# A nanobody against 1-deoxy-D-xylulose-5-phosphate reductoisomerase

The target is a portion of 1-deoxy-D-xylulose-5-phosphate reductoisomerase, an enzyme of isoprenoid precursor synthesis, from the Bacillus subtilis group. The site spans two helical stretches, the strands beside them and a connecting loop.

Target sequence: MKNICLLGATGSIGEQTLDVLRTHQDQFQLVSMSFGRNIDKAVPMIEAFQPKFVSVGDLDTYHKLKQMPFSFECQIGLGEEGLIEAAVMEEVDIVVNALLGSVGLIPTVKA

Starting nanobody: QVQLQESGGGLVQAGGSLRLSCTYSGQTSSIYLMGWFRQAPGKERETVATIFFRDGRPQYADAVKGRFTISRDNAKDTVYLEMNSLKPEDTAVYYCASDSPRYRTPSGYNWGQGTQVTVSS

Predicted structure:
Amino acid sequence: MKNICLLGATGSIGEQTLDVLRTHQDQFQLVSMSFGRNIDKAVPMIEAFQPKFVSVGDLDTYHKLKQMPFSFECQIGLGEEGLIEAAVMEEVDIVVNALLGSVGLIPTVKA
Amino acid sequence: QVQLQESGGGLVQAGGSLRLSCTYSGQTSSIYLMGWFRQAPGKERETVATIFFRDGRPQYADAVKGRFTISRDNAKDTVYLEMNSLKPEDTAVYYCASDSPRYRTPSGYNWGQGTQVTVSS
Repeated sequence: MKNICLLGATGSIGEQTLDVLRTHQDQFQLVSMSFGRNIDKAVPMIEAFQPKFVSVGDLDTYHKLKQMPFSFECQIGLGEEGLIEAAVMEEVDIVVNALLGSVGLIPTVKA
Repeated sequence: QVQLQESGGGLVQAGGSLRLSCTYSGQTSSIYLMGWFRQAPGKERETVATIFFRDGRPQYADAVKGRFTISRDNAKDTVYLEMNSLKPEDTAVYYCASDSPRYRTPSGYNWGQGTQVTVSS
């Protein structure tokens, strides 16, 4: 089982990554993710994959997500600090960077 | 648990200044964000300013940018909101809040009792 951090989950690369994870749930587990402002796309993803940590891009989105009634425990981060925190979680094995501006970067395996 | 106590509210003329203080205590090692929210009569509570607890980087609502400054004094365990160029629209109860624990909760934050700010024209 490989633990995945997905940065930029609501973009096209992020969605494709989640499709791969959905198909290979016996091999990969989403443990952290990030998105910008698209909470309408993000909430179904969060419900389906139940990550332990979610980082959001702006303050208003942070407040909205913090109050949502999910049935599982999920910590929330904000902005650049949240992205870093999602990526450096101790249990993360692979970081998939699907963010604009960094699109095409090879995912980093953390020891 | 984190305990929060606000002070510094009061009555001020439009164009004036106030400094709000929020003293925090308890299990503060888990705090991620602290900040100020406000609620005018008959309106929903809204964000004013927040600060990352670790490094002090601030974020501001558009309505207060350039007029309000949030800061933290580690030695006094206090977060400040310096409010300048106050307008009657800034009249509200101002609440200090901390994001500890960082889990989702019905309240969203740990809240102080609030302090009234009234700006007369």

Every structure and binding verdict here comes from computation, with no experiment behind it. Numbering is sequential along each chain and follows no antibody scheme. Mutations are always in the nanobody, and target residues are marked as such. Each variant is built on and compared with the reference, the best design so far.

## The CDR3 edge and the CDR2 side

What does Thr105Glu do in CDR3? Predicted binding is about the same, and the starting design remains the reference. Threonine only grazes target Lys66 and Gln67, and glutamate finds no steady partner. Contacts shift elsewhere, with Tyr32 gaining a hydrogen bond to target Glu85 as Arg102 loses its salt bridge there, but with no clear net effect.

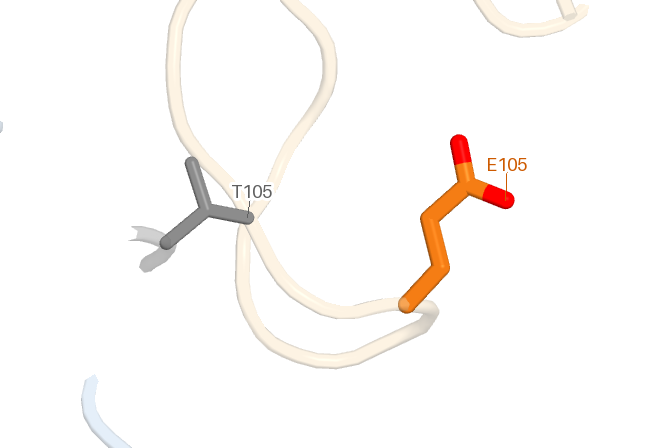
Thr105Glu is shown with the old binder laid onto the new pose, the old side chain gray and the new orange; target residues, blue in other close-ups, are too distant to draw. The close-ups each come from a single predicted structure, whose polar contacts are dashed; a bond that most other predictions lack is treated as absent in the text.

How does Thr50Val + Arg57Lys + Asp99Val fare? It is a poorer predicted binder. In the reference, Thr50 rests on target Leu59, Arg57 pairs with target Glu81, and Asp99 hydrogen-bonds to target Tyr62 while lying against target Lys66. Valine cannot make that hydrogen bond, but the variant has no reliable pose and no single mutation can be blamed.

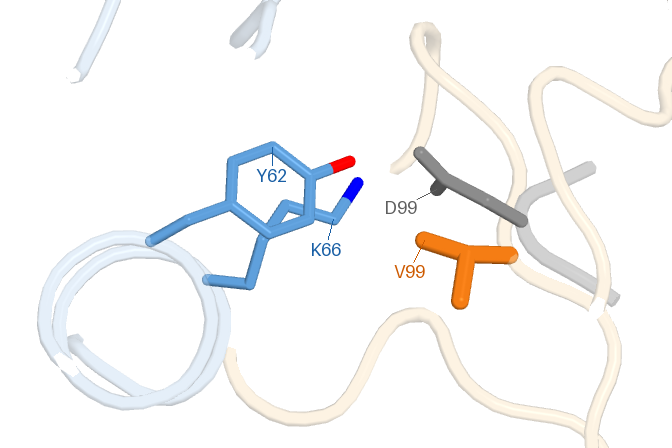
Asp99Val is shown with target Tyr62 and Lys66.

What follows from Phe52Arg in CDR2? The mutation is computed to be unfavorable. Phenylalanine lies against target Leu78 and Glu81. Arginine could in principle pair with the glutamate, yet no dependable arrangement emerges, which suggests that the ring's packing is worth more here than an added charge.

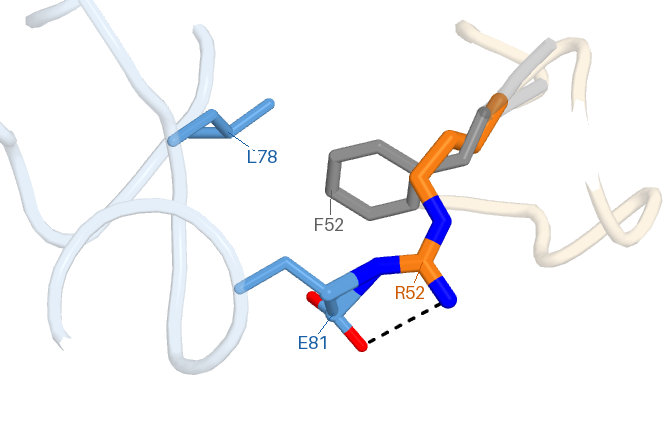
Phe52Arg is shown with target Leu78 and Glu81.

## CDR3 between helix and strand

How does Asp99Gln compare? It is inferior by the score, and its placement is uncertain. Glutamine can still form hydrogen bonds, but it is longer and neutral. The short, acidic aspartate probably fits better beside target Tyr62 and the positive target Lys66.

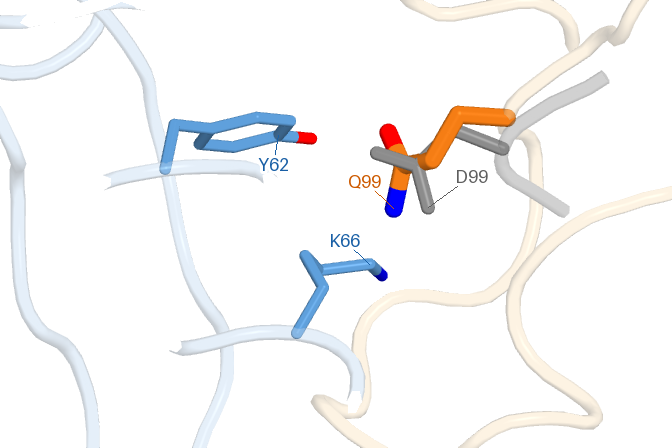
Asp99Gln is shown with target Tyr62 and Lys66.

What happens with Arg104Ile? This variant is a far better predicted binder and becomes the reference. Arginine lies against target Lys66, Phe70 and Ile76 and hydrogen-bonds to the backbone of target Met68 and Phe72. Isoleucine gives up those bonds but nestles among target Leu65, Lys66, Met68, Phe70, Cys74 and Ile76, its backbone bonding to that of target Cys74.

This largely nonpolar pocket appears to suit a compact hydrocarbon better than a long, charged side chain. Other packing appears too, including Pro106 on target Met68 and Gln59 on target Leu78.

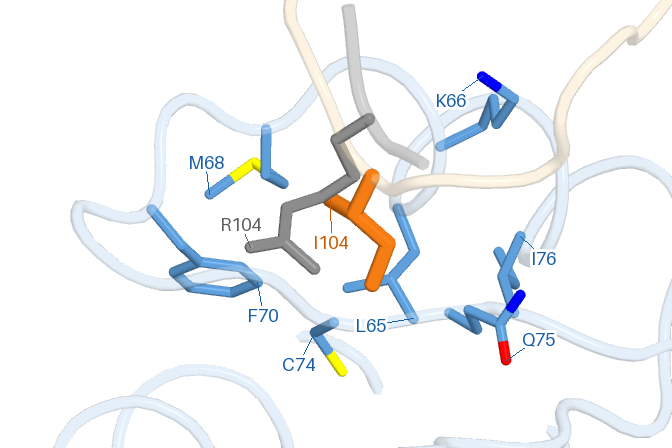
Arg104Ile is shown with target Leu65, Lys66, Met68, Phe70, Cys74 and Ile76.

Where does Arg57Thr + Tyr103Asn + Pro106Ala stand? By the model, it is much less likely to bind. Threonine drops the salt bridge to target Glu81. Asparagine keeps the backbone hydrogen bond to target Lys66 but loses the ring's packing on target Glu73 and Gln75, while alanine gives up proline's contact with target Met68 and Pro69. Ile104 also loses some packing, so the cost may be spread across CDR3.

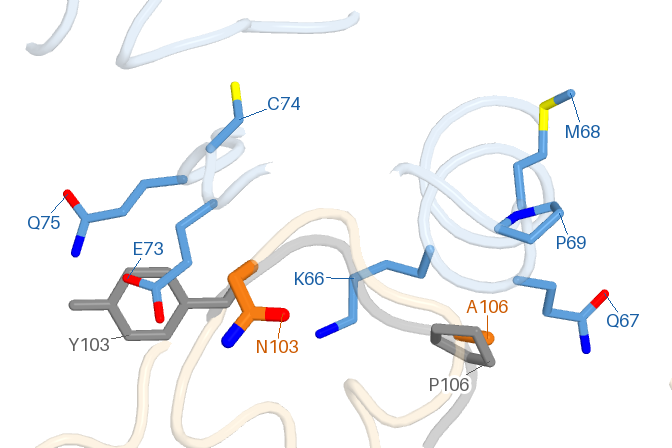
Tyr103Asn + Pro106Ala is shown with target Lys66, Met68, Pro69, Glu73 and Gln75.

What does the charge reversal Asp99Arg bring? It is computed to be strongly unfavorable. In this reference, aspartate bonds to target Tyr62 and forms a salt bridge with target Lys66. The variant cannot be placed reliably, but a bulky cation beside that lysine would plausibly cause crowding and repulsion.

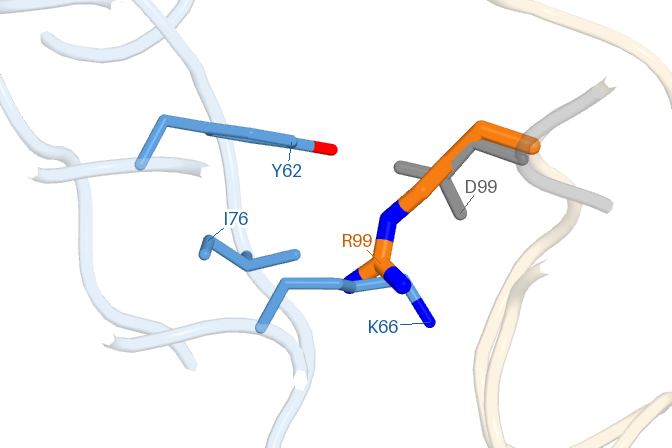
Asp99Arg, laid onto the earlier design's pose, is shown with target Tyr62, Lys66 and Ile76.

How does Arg102Trp + Tyr103Arg + Ile104Tyr turn out? It is far inferior by the score, with no trustworthy pose. The mutations remove the charge that pairs with target Glu85, the ring on target Glu73 and Gln75, and the isoleucine in the pocket. Tyrosine may be too large for that pocket, though its effect is not isolated.

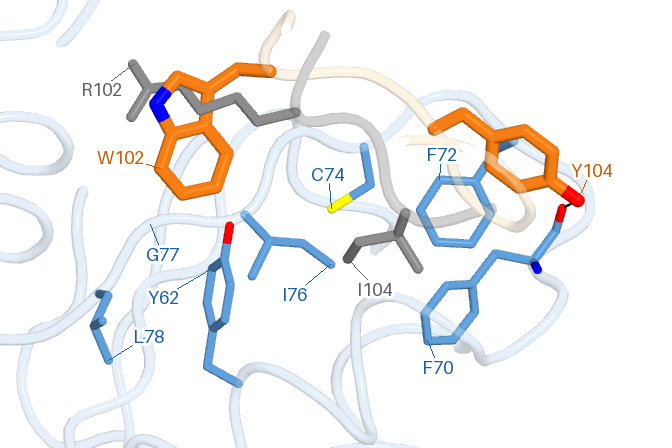
Arg102Trp + Ile104Tyr is shown with target Tyr62, Phe70, Cys74 and Ile76.

## The glutamates and the pocket

What comes of Tyr32His + Arg54Tyr + Arg102Gln? The result is a much poorer predicted binder. In the reference, Tyr32 of CDR1 lies on target Tyr62 and Gly77 and bonds to the backbone of target Leu78. Arg54 and Arg102 pair with target Glu81 and Glu85, respectively. Their neutral replacements cannot form salt bridges, but without a credible pose the cause remains open.

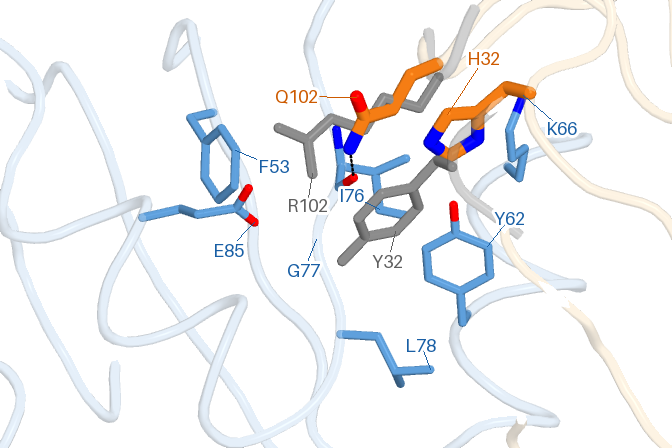
Tyr32His + Arg102Gln is shown with target Tyr62, Gly77, Leu78 and Glu85.

What is the effect of the isomer swap Ile104Leu? The variant is less likely to bind, by the model. Leucine stays in the pocket and keeps the backbone bond to target Cys74, but no longer packs against target Lys66 and Met68. Thr105 loses its backbone bond to target Lys66, and Pro106 its packing on target Met68 and Pro69. Side-chain branching may therefore influence how the neighboring loop sits, at least in this reference.

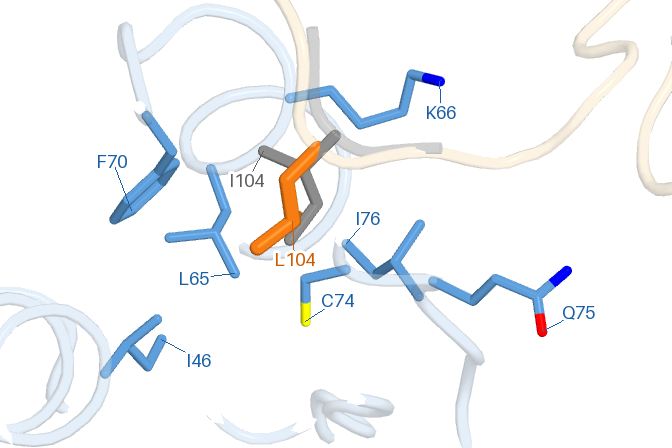
Ile104Leu is shown with target Leu65, Lys66, Phe70, Cys74 and Ile76.

How does Arg54Lys in CDR2 compare? It is about level by the score and is not carried forward. Arginine's salt bridge to target Glu81 disappears, and lysine makes no lasting contact. That bridge seems dispensable, perhaps because Arg57 also reaches the same glutamate.

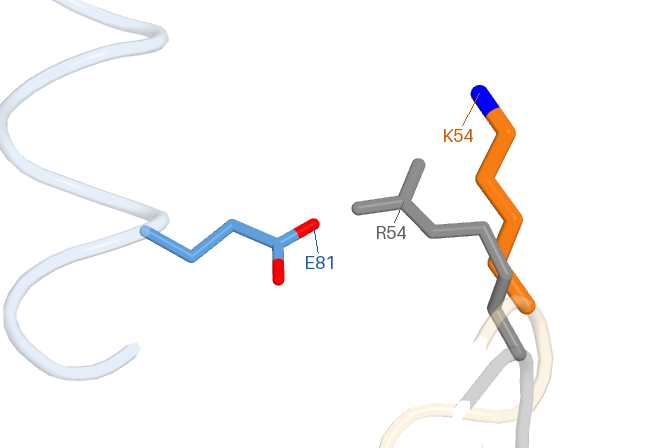
Arg54Lys is shown with target Glu81.

What about Arg102Ser? This mutation is computed to be highly unfavorable. Arginine lies on target Ile76, bonds to it backbone to backbone, and pairs with target Glu85. Serine has neither the reach nor the charge, and the model finds no convincing pose. As a lone mutation, it points to the importance of the arginine side chain itself.

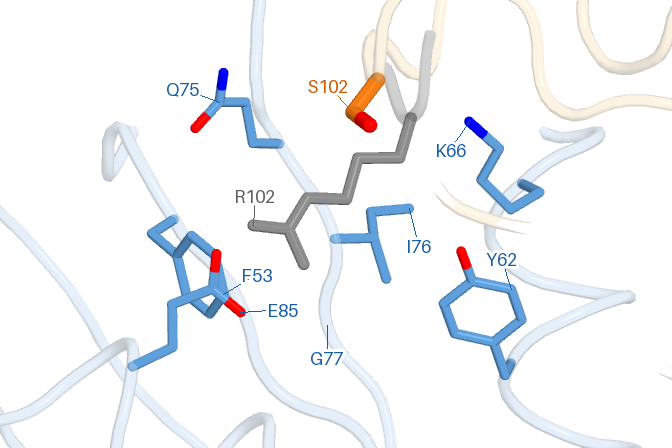
Arg102Ser is shown with target Gln75, Ile76, Gly77 and Glu85.

## Across the three CDRs

How does Met34Ile + Arg57Lys + Pro101Ser fare? It is superior by the score, and all three mutations enter the reference. Position 34 has no steady target contact before or after, and Lys57 preserves the salt bridge to target Glu81. Where proline only brushes target Lys66, Ser101 makes a backbone hydrogen bond to it.

Arg102 gains a hydrogen bond to the backbone of target Ile76 but loses its packing there, and Thr50 and Gly108 lose contacts as well. Removing proline may let CDR3 settle differently, but the credit belongs to the set.

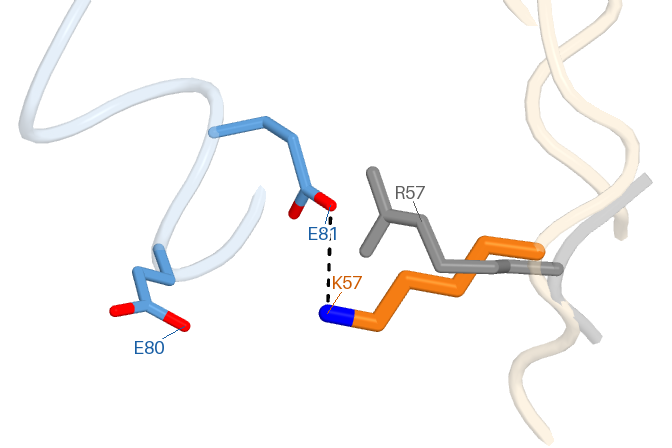
Arg57Lys is shown with target Glu80 and Glu81.

What does Arg102Lys + Gly108Ser + Tyr109Phe do? It gives a poorer predicted binder. Lysine keeps the backbone pairing with target Ile76 but loses the additional hydrogen bond there and the salt bridge to target Glu85, so charge alone may not suffice. Phenylalanine loses tyrosine's hydrogen bond to target His63 and most of its packing, while position 108 still only skims target Lys66. Tyr32 loses contacts too, and these costs cannot be separated.

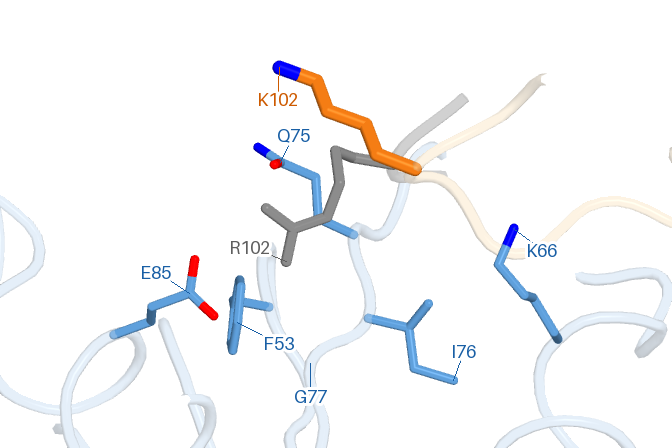
Arg102Lys is shown with target Gln75, Ile76 and Glu85.

Where does Leu33Ser + Tyr103Phe + Ile104Leu land? It is computed to be roughly neutral, so the reference stays. Serine gives up packing on target Tyr62 and Leu78, and Tyr32 loses contacts. Phe103 retains tyrosine's contacts, suggesting that the ring matters more than the hydroxyl.

Leu104 again misses target Met68 but here keeps target Lys66. New contacts from framework Thr47 to target Asp60 and from Thr50 to target Leu59 may offset the losses, so leucine's cost seems to depend on context.

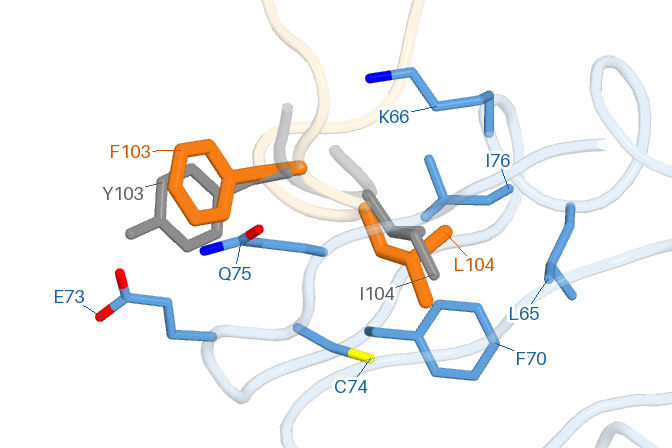
Tyr103Phe + Ile104Leu is shown with target Leu65, Lys66, Phe70, Glu73 and Gln75.

What results from Leu33Asp + Lys57Ser + Gly108Ser? By the model, it is about as likely to bind as the reference, which is kept. Asp33 only grazes target Tyr62 and His63, Ser57 drops the bridge to target Glu81, and position 108 stays marginal. Tyr32 again loses contacts while Thr47 and Thr50 gain them, possibly in compensation.

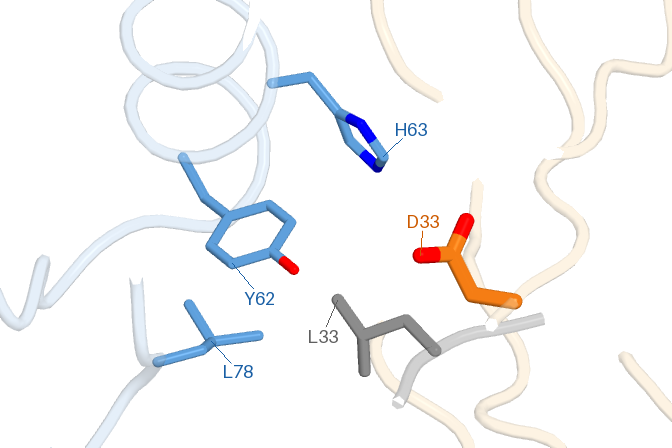
Leu33Asp is shown with target Tyr62, His63 and Leu78.

## The whole interface

The best design carries Met34Ile + Arg57Lys + Pro101Ser + Arg104Ile. It is a far better predicted binder than the start, and its interface is modelled with confidence.

Final nanobody: QVQLQESGGGLVQAGGSLRLSCTYSGQTSSIYLIGWFRQAPGKERETVATIFFRDGKPQYADAVKGRFTISRDNAKDTVYLEMNSLKPEDTAVYYCASDSSRYITPSGYNWGQGTQVTVSS

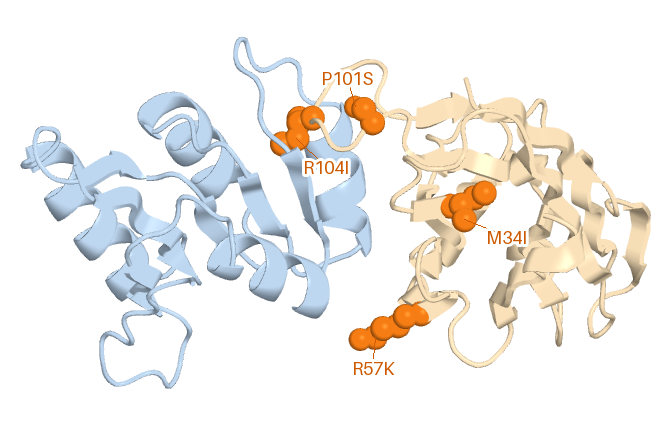
The final complex is shown with the target pale blue, the nanobody pale orange and the side chains that differ from the start as orange spheres.

The predictions favor an interface carried by CDR3. Position 104 is best served by a compact aliphatic side chain in the pocket around target Leu65, Phe70 and Ile76, with isoleucine the best of those tried. They also favor aspartate at 99 beside target Tyr62 and Lys66, arginine at 102 reaching target Ile76 and Glu85, and, in CDR2, phenylalanine at 52 against target Leu78.

Combined mutations lend less certain support to a ring at 103, proline at 106, tyrosine at 109, and Ser101 together with Ile34 and Lys57. Positions 33, 54, 57, 105 and 108 appear more tolerant. The predictions argue against replacing the acid at 99, shortening Arg102, or placing arginine at 52 or in the nonpolar pocket at 104.